# Mutating a minibinder against a fungal cyclic nucleotide-binding protein

The target, a cyclic nucleotide-binding protein from Trichosporon asahii var. asahii (possibly one domain of it): MATLSMNTNSVFHVPPPTSSALLNNEPALQVNDQDLTIMTVKGQYYWHVHASSDEMFYVMDGDLTLQMRPVRQEGEPERAEDDADRTIQLTKGDIFVVPKNTEHRSGSKEGAQVMFLLRQGSLDFMSDDKVEEGGKITGHGE

The starting binder, 64 residues long: MSYEEEVKEYLEEVHERLQGKGSLSNIPDQYKKSIKDKSLYKNEEQKEILKKYFKKFYLILQII

In silico complex, binder last:
């Protein structure tokens, strides 16, 4: 899936957050080899990992809880959902960079507006065929 | 409310009920069943809108 390319030399105004902001988010803005996105985060999101990219979190508004843990090694038991190695609280003006190959998730009870920066090509996109099969969202394409 | 907005609200409600349980590799069946549930759309145009937002939803979940 291609990122949204905004015309250069044009002002992009960040819209205010809304109750349905998750799916109103625009695709990423591509700057150099990075994808920049701005999203409203409300609720608790899933554990995931970017093997080849750091991920920047810049909290523009609100409060964000960010949790991290090592990638599960083969043979290790499944961990409880709330089993995190590190939990940090970010508020307006805070920047945190999750290192590559670090399983993480974020959440915000009251909502937060967050700017993300990721290396282009670090995301696993679902094809139409995978969507119709109810496919997994993984780095392994299953 | 447009069908597009209904799909967005539906996915938001599904996410809220799941409350981030698990990881992306183990996303519960609720997400998987939605495309196969013909009661969610009346025609091919609506089906394509549903697929578009499911893909967008999964993309967003990988970022947040």
């Amino acid at each position: 899936m291609a990122t949204l390319s905004m015309n250069t030399n044009s002002v992009f105004h960040v819209p205010p957050p809304t109750s349905s902001a998750l799916l109103n988010n625009e695709p990423a803005l591509q700057v150099n080899d990075q994808d920049l996105t701005i999203m409203t985060v409300k609720g608790q999101y899933y554990w995931h990992v970017h093997a080849s990219s750091d991920e920047m979190f810049y909290v523009m508004d609100g409060d964000l809880t960010l949790q991290m843990r090592p990638v599960r090694q083969e043979g290790e038991p499944e961990r409880a959902e709330d089993d995190a190695d590190r939990t940090i609280q970010l508020t307006k003006g805070d920047i945190f960079v999750v290192p590559k190959n670090t399983e993480h998730r974020s959440g915000s009870k009251e909502g937060a507006q967050v700017m993300f920066l990721l290396r282009q090509g670090s995301l696993d996109f679902m094809s139409d065929d995978k969507v119709e099969e109810g496919g997994k969202i993984t780095g392994h394409g299953e | 409310m447009s069908y597009e907005e209904e799909v967005k609200e539906y996915l938001e409600e599904v996410h809220e009920r799941l409350q981030g349980k698990g990881s992306l590799s183990n996303i519960p069946d609720q997400y998987k069943k939605s495309i196969k549930d013909k009661s969610l759309y009346k025609n091919e145009e609506q089906k394509e809108i549903l697929k578009k937002y499911f893909k967008k939803f999964y993309l967003i979940l990988q970022i947040i």

The binder has three helices. The first lies against a target loop bearing Leu22 and Leu23, and the binder loop after it forms backbone hydrogen bonds with target Gln44 and Trp47. The third helix runs past target residues 123 to 132, and the binder ends among target Met39, Val41 and Phe116, on the strands.

All structures and effects here come from structure prediction, so real binding may differ. Mutations are always in the binder, and each variant is built on and compared with the running best, initially the starting design.

## His15Ile and Phe54Asn

Predicted affinity is lower with this pair. His15, in the first helix, packs against target Tyr45, while Phe54, in the third, only grazes target Val131. The variant cannot be placed reliably on the target, so its contacts are unknown. Both positions lose a ring, but neither mutation can be singled out.

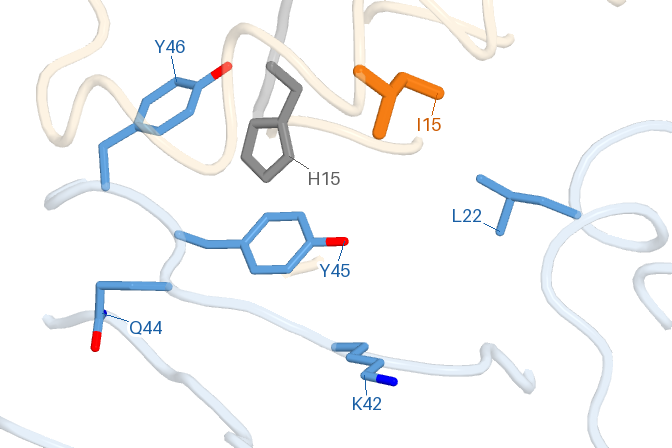
His15Ile near target Leu22, Tyr45 and Tyr46, with the old side chain gray, the new one orange and target residues blue. The close-ups each come from a single predicted structure, whose polar contacts are dashed; only those that persist from model to model count as bonds in the text.

## Gly22Arg

Gly22Arg leaves predicted affinity about the same. The loop glycine hydrogen-bonds through its backbone to target Trp47 and Glu81. Arginine could in principle do likewise, but the variant's binding position is uncertain, making this weak evidence of tolerance. The starting design stays.

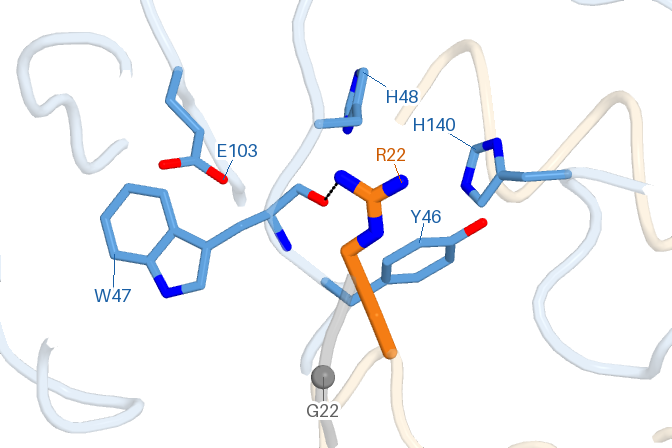
Gly22Arg beside target Trp47, His48 and Glu103.

## Ile64Phe

With phenylalanine as the last residue, predicted affinity is lower. Ile64 sits against target Met39, Val41, Tyr45 and Phe116, its backbone hydrogen-bonded to target Ser106. A ring might seem suited to these hydrophobic neighbours, but no trustworthy arrangement of the complex emerges to explain the loss.

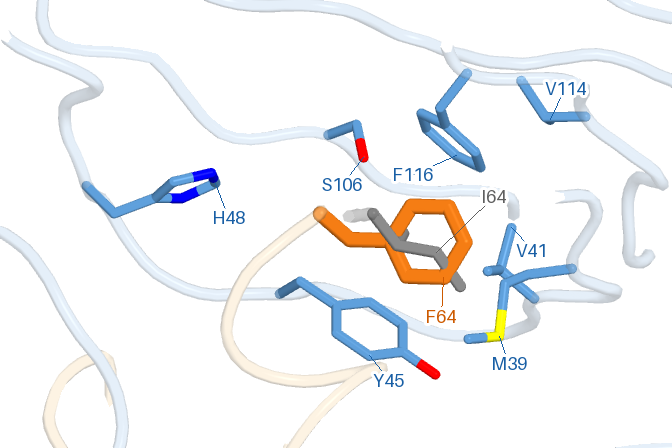
Ile64Phe among target Met39, Val41, Tyr45 and Phe116.

## Leu11Lys and Tyr53Arg

These two mutations together lower predicted affinity. Leu11, in the first helix, packs against target Leu23, which Tyr53, in the third, only brushes. Placing charges near an exposed leucine could be unfavorable, although the variant has no dependable placement with which to check this.

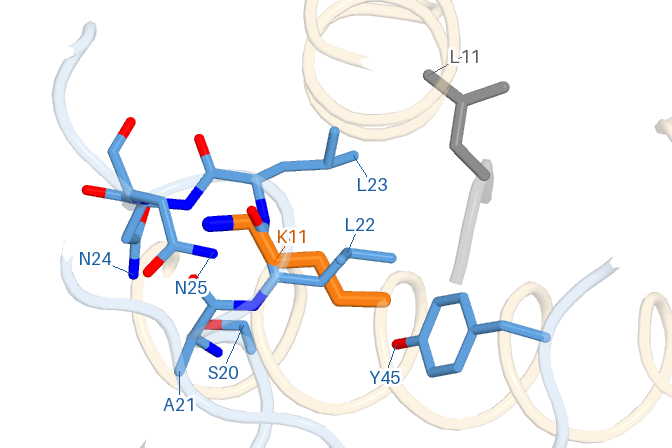
Leu11Lys near target Leu22 and Leu23, with the variant laid onto the earlier design's pose.

## Glu6Lys and Lys32Tyr

Predicted affinity is higher, and this variant becomes the running best. Position 6, in the first helix, has no lasting target contact before or after. In the second helix, Lys32 scarcely reaches target Gly134, whereas Tyr32 packs against target Lys130 and Val131 and hydrogen-bonds to the backbone of target Ser127.

Binder Pro28 and Tyr31 also settle against target Met126, and Tyr31 bonds to target Asp128, though some contacts elsewhere lapse. Tyrosine's ring and hydroxyl offer a plausible explanation, but the two mutations are not tested apart.

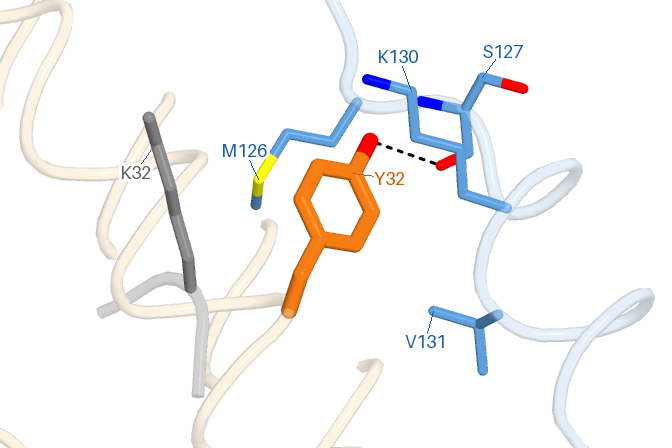
Lys32Tyr near target Ser127, Lys130 and Val131, with the old binder laid onto the new pose.

## Gln62Ile

Isoleucine here gives lower predicted affinity. Gln62, near the end of the third helix, packs against target Leu123 and Asp124 and hydrogen-bonds to the Asp124 backbone. Ile62 keeps the Leu123 contact and its own backbone bonds to target His48 and His50, but loses Asp124. Lacking an amide, it probably cannot satisfy that polar partner.

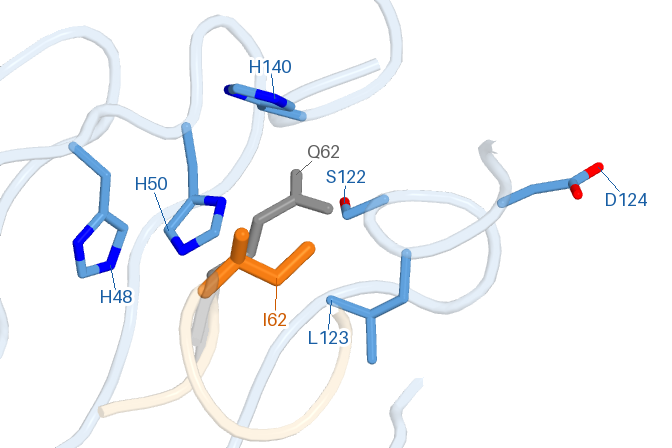
Gln62Ile among target His48, His50, Leu123 and Asp124.

## Pro28Glu

Pro28Glu raises predicted affinity and is carried forward. Both residues pack against target Met126 from the second helix, so the direct contact does not explain the gain. Binder Ser23 now meets target Trp47 and binder Ile27 meets target Tyr46, while binder Leu18 and Tyr58 lose contacts. Removing proline's constraint may let this segment settle differently.

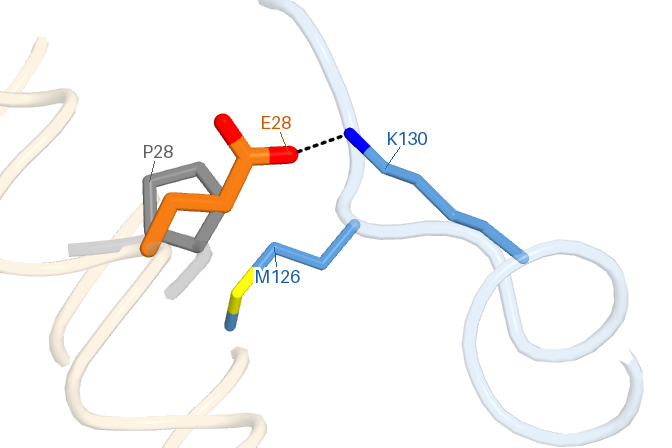
Pro28Glu beside target Met126 and Lys130.

## His15Asn and Gln62Arg

The pair has lower predicted affinity. Asn15 retains the histidine's hydrogen bonding to target Tyr46 and its contact with target Leu22, but no longer packs against target Tyr45 or Tyr46. Arg62 gains a side-chain bond to target His50 while giving up target Leu123 and Asp124. Either loss could matter, and the second echoes Gln62Ile.

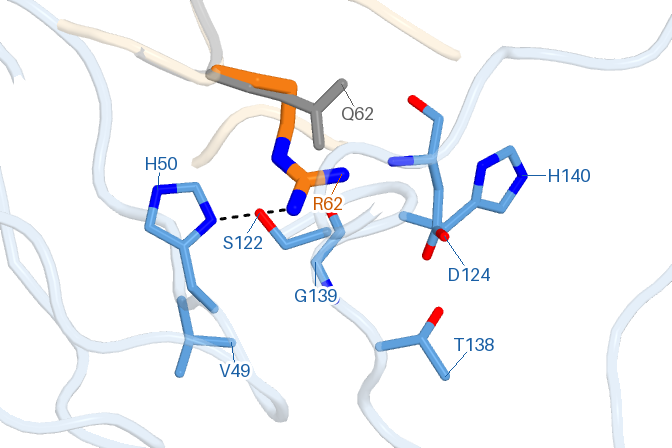
Gln62Arg near target His50, Asp124 and His140.

## Glu12Lys

Predicted affinity is essentially unchanged, and the mutation is not kept. Glu12, in the first helix, now only skims target Ser20, and Lys12 finds no regular partner. A charge reversal at the edge of the interface appears to matter little.

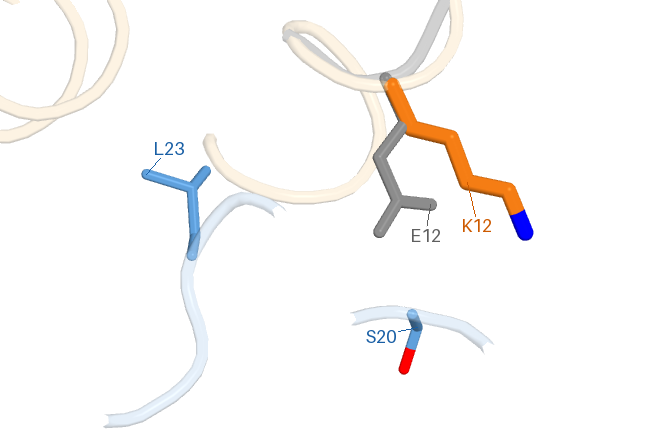
Glu12Lys near target Ser20 and Leu23.

## Leu24Glu

Glutamate at position 24 lowers predicted affinity. Leu24 begins the second helix, packing against target Tyr46 and His48 and pairing its backbone with target Trp47. Glu24 makes only glancing contact with target Trp47 and His48, and binder Gly22 and Ser23 also let go of Trp47. The leucine's packing probably helps hold this stretch in place.

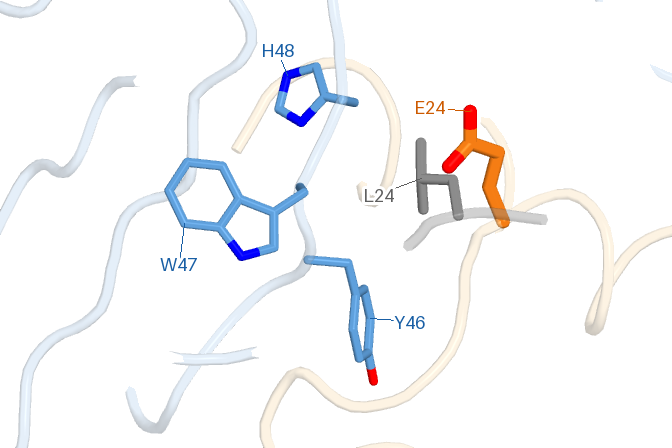
Leu24Glu beside target Tyr46, Trp47 and His48.

## Leu24Gln

Predicted affinity is also lower with glutamine. Gln24 hardly reaches target Trp47, His48 and Asp124, and the same contacts of binder Gly22 and Ser23 disappear. Since a neutral amide behaves like the acid, the likely cost is losing a hydrophobic side chain rather than adding a negative charge.

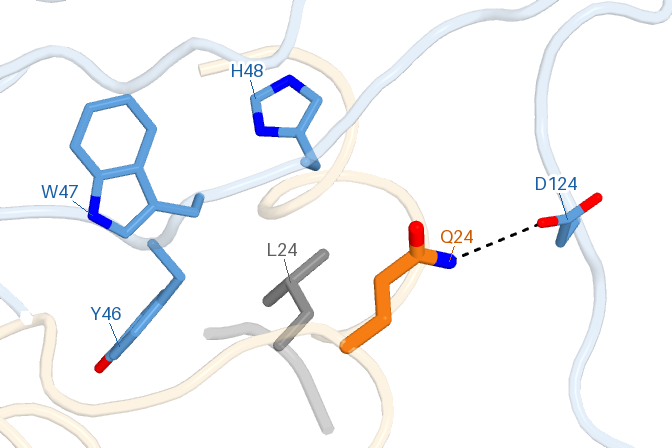
Leu24Gln near target Tyr46, Trp47, His48 and Asp124.

## Leu11Phe

Leu11Phe brings much lower predicted affinity. The ring packs against target Leu23 just as leucine does, so the changes lie elsewhere. Binder His15 and Leu24 stop packing against target Tyr46, binder Glu28 leaves target Met126, and binder Glu48 approaches the like-charged target Asp128. Despite a new salt bridge from binder Lys47 to target Glu132, the extra bulk seems to disturb the overall fit.

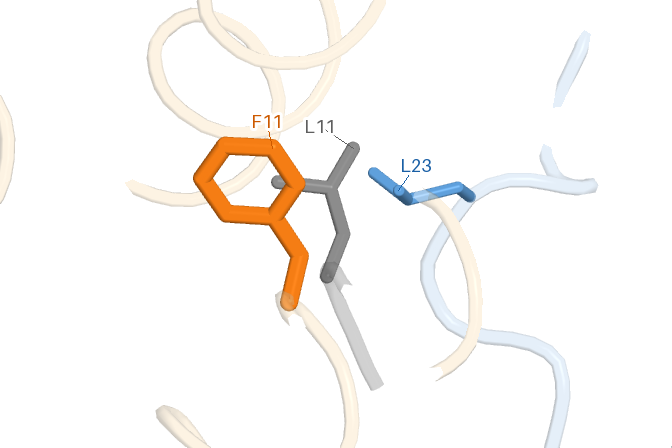
Leu11Phe against target Leu23.

## Leu59Lys and Ile64Phe

Together these give higher predicted affinity and a new running best. Lys59, in the third helix, packs against target Leu123 and Phe125 as leucine did, presumably using its hydrocarbon stem. Phe64 keeps target Met39, Val41 and Tyr45, reaches target Leu22, and adds backbone-to-backbone bonding with target Ser106. Binder Ile63 loses several contacts.

Ile64Phe alone lowered predicted affinity in the starting design. Its effect may depend on Lys59 or on the mutations adopted since, or Lys59 may supply the gain.

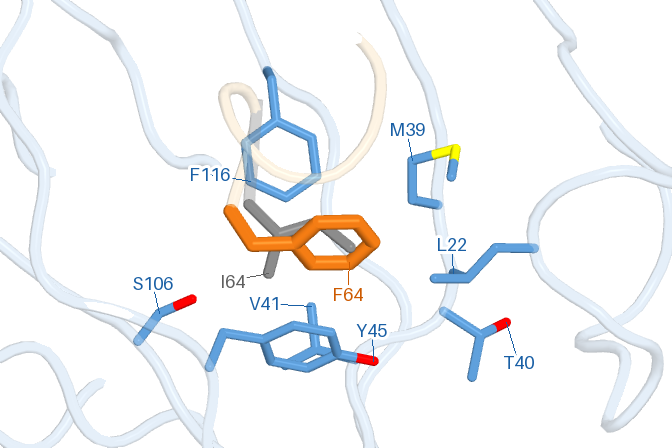
Ile64Phe among target Leu22, Met39, Val41, Tyr45 and Ser106.

## Leu24Gln and Phe64Asn

Predicted affinity falls steeply. Gln24 hydrogen-bonds to target Asp124 but surrenders the leucine's contacts with target Tyr46, Trp47 and His48. Asn64 keeps target Tyr45 and Ser106 but leaves target Leu22, Met39 and Val41. Leu24Gln was already unfavorable alone, and a small polar residue in the hydrophobic pocket probably adds to the cost.

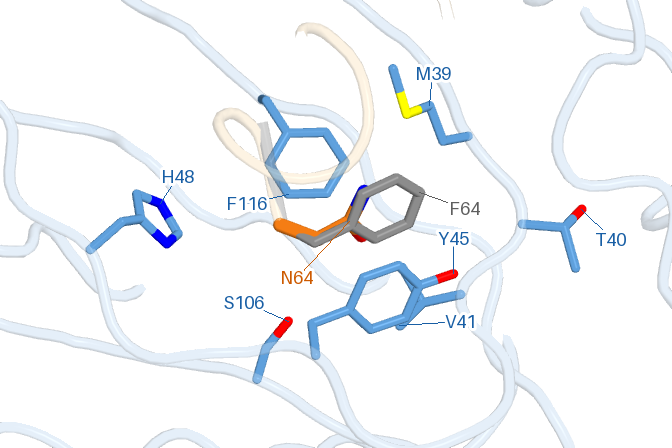
Phe64Asn near target Met39, Val41, Tyr45 and Ser106.

## Ser23Asp and Leu24Arg

This variant's predicted affinity is far lower. Asp23, in the loop, still packs against target Trp47 but lies near the negative charge of target Glu103. Arg24 keeps target Trp47 and His48 and forms a salt bridge with target Asp124, yet loses target Tyr46. Repulsion, lost packing or both may outweigh the salt bridge.

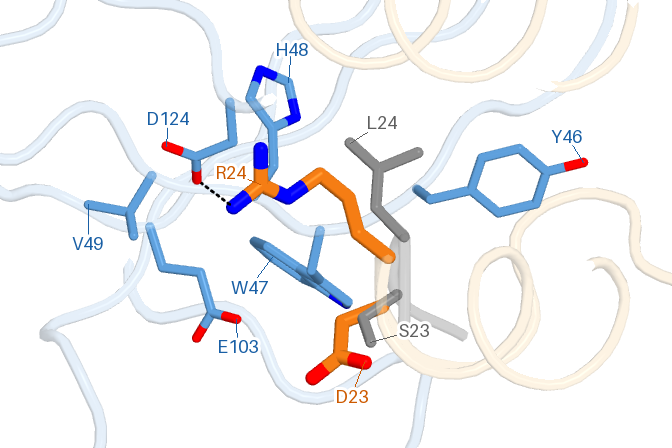
Ser23Asp and Leu24Arg near target Tyr46, Trp47, Glu103 and Asp124.

## Lys47Pro

Proline at position 47 makes predicted affinity much lower. Neither residue holds a persistent target contact, which suggests an indirect effect. Proline lacks the backbone NH used in helical hydrogen bonding and may distort the third helix. Farther away, binder Gly20 loses its bond to target Gln44, and binder Tyr31 its bond to target Asp128.

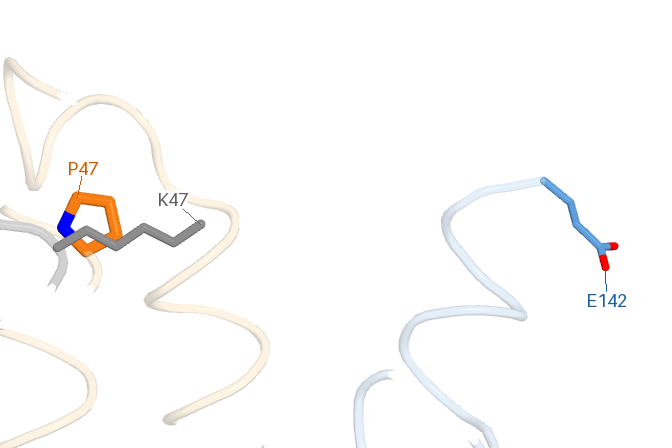
Lys47Pro with target Glu142.

## Leu61Lys

Predicted affinity drops sharply with Leu61Lys. The leucine, in the third helix, nestles against target Leu22, Tyr45 and Tyr46. Burying a charge there would be costly, though this remains an inference because the variant cannot be positioned with confidence.

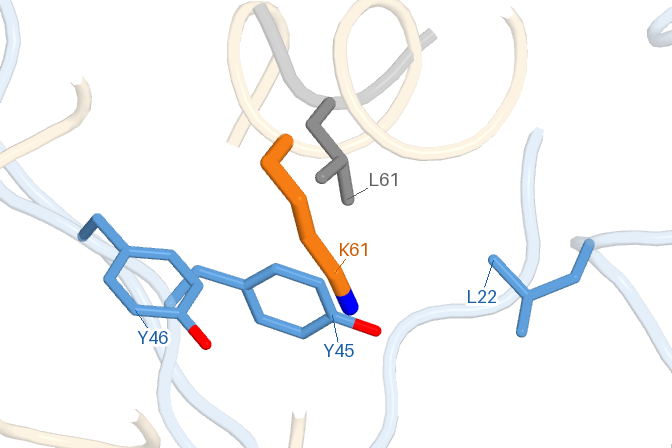
Leu61Lys beside target Leu22, Tyr45 and Tyr46.

## Gln19Arg

Arginine gives higher predicted affinity and joins the running best. Gln19, in the loop after the first helix, hydrogen-bonds to target Tyr46 and the backbone of target Gln44. Arg19 bonds to the backbones of both target Lys42 and Gln44 and packs against target Gly43 and Tyr46. Its length and hydrogen-bond donors appear to suit this loop's carbonyls, outweighing the lost bond between binder Gly20 and target Gln44.

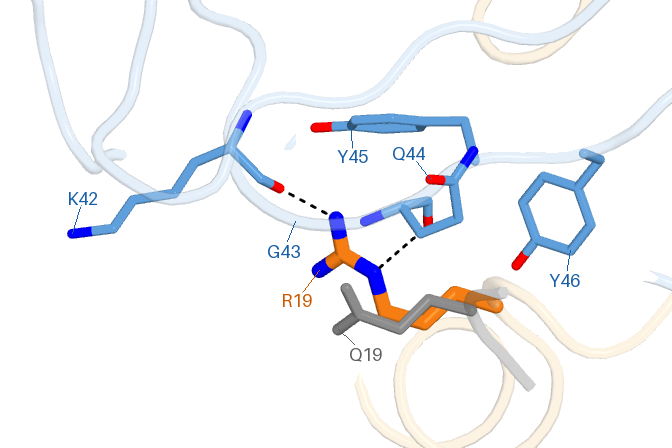
Gln19Arg along target Lys42, Gly43, Gln44 and Tyr46.

## Lys59Arg

Predicted affinity holds roughly level, so lysine stays. Lys59 packs against target Leu123, whereas Arg59 leans on target Phe125. The two long, positive side chains seem to trade one hydrophobic contact for another.

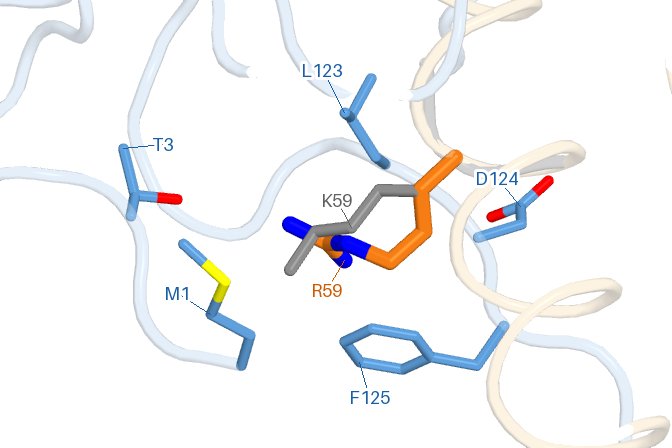
Lys59Arg near target Leu123, Asp124 and Phe125.

## The final design

The best design overall carries Glu6Lys, Gln19Arg, Pro28Glu, Lys32Tyr, Leu59Lys and Ile64Phe. Its predicted affinity is far higher than the starting design's, and its interface is modelled with confidence.

Its sequence: MSYEEKVKEYLEEVHERLRGKGSLSNIEDQYYKSIKDKSLYKNEEQKEILKKYFKKFYKILQIF

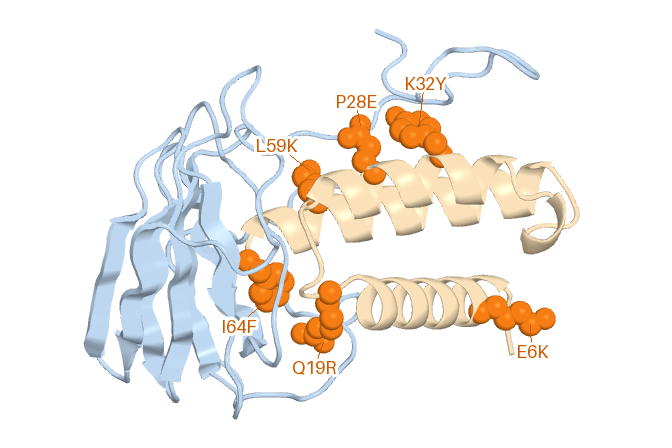
The final complex, with the target pale blue, the binder pale orange and the side chains that differ from the start as orange spheres.

## What this target wants from a binder

The predictions favor hydrophobic packing around target Leu22, Tyr45 and Tyr46. Leucine is preferred at binder positions 24 and 61 over every polar or charged replacement tried. His15 also packs here, though it was only changed in pairs. Binder position 11 favors leucine over the bulkier phenylalanine. Position 64 appears to need a hydrophobic residue against target Met39 and Val41, with phenylalanine's value depending on context.

Around this core, the predictions favor polar groups that reach the target's backbone: binder Arg19 for target Lys42 and Gln44, and binder Gln62 for target Asp124. The backbone pairing of binder Gly22 and Leu24 with target Trp47 is worth preserving. Beside target Met126 and Lys130, the favored binder residues are Glu28 and, less certainly, Tyr32. Binder position 12 accepts either charge, and position 59 takes lysine or arginine.

The predictions argue against proline within the third helix, against trading core packing for a hydrogen bond or salt bridge, and, more tentatively, against an acidic residue near target Glu103.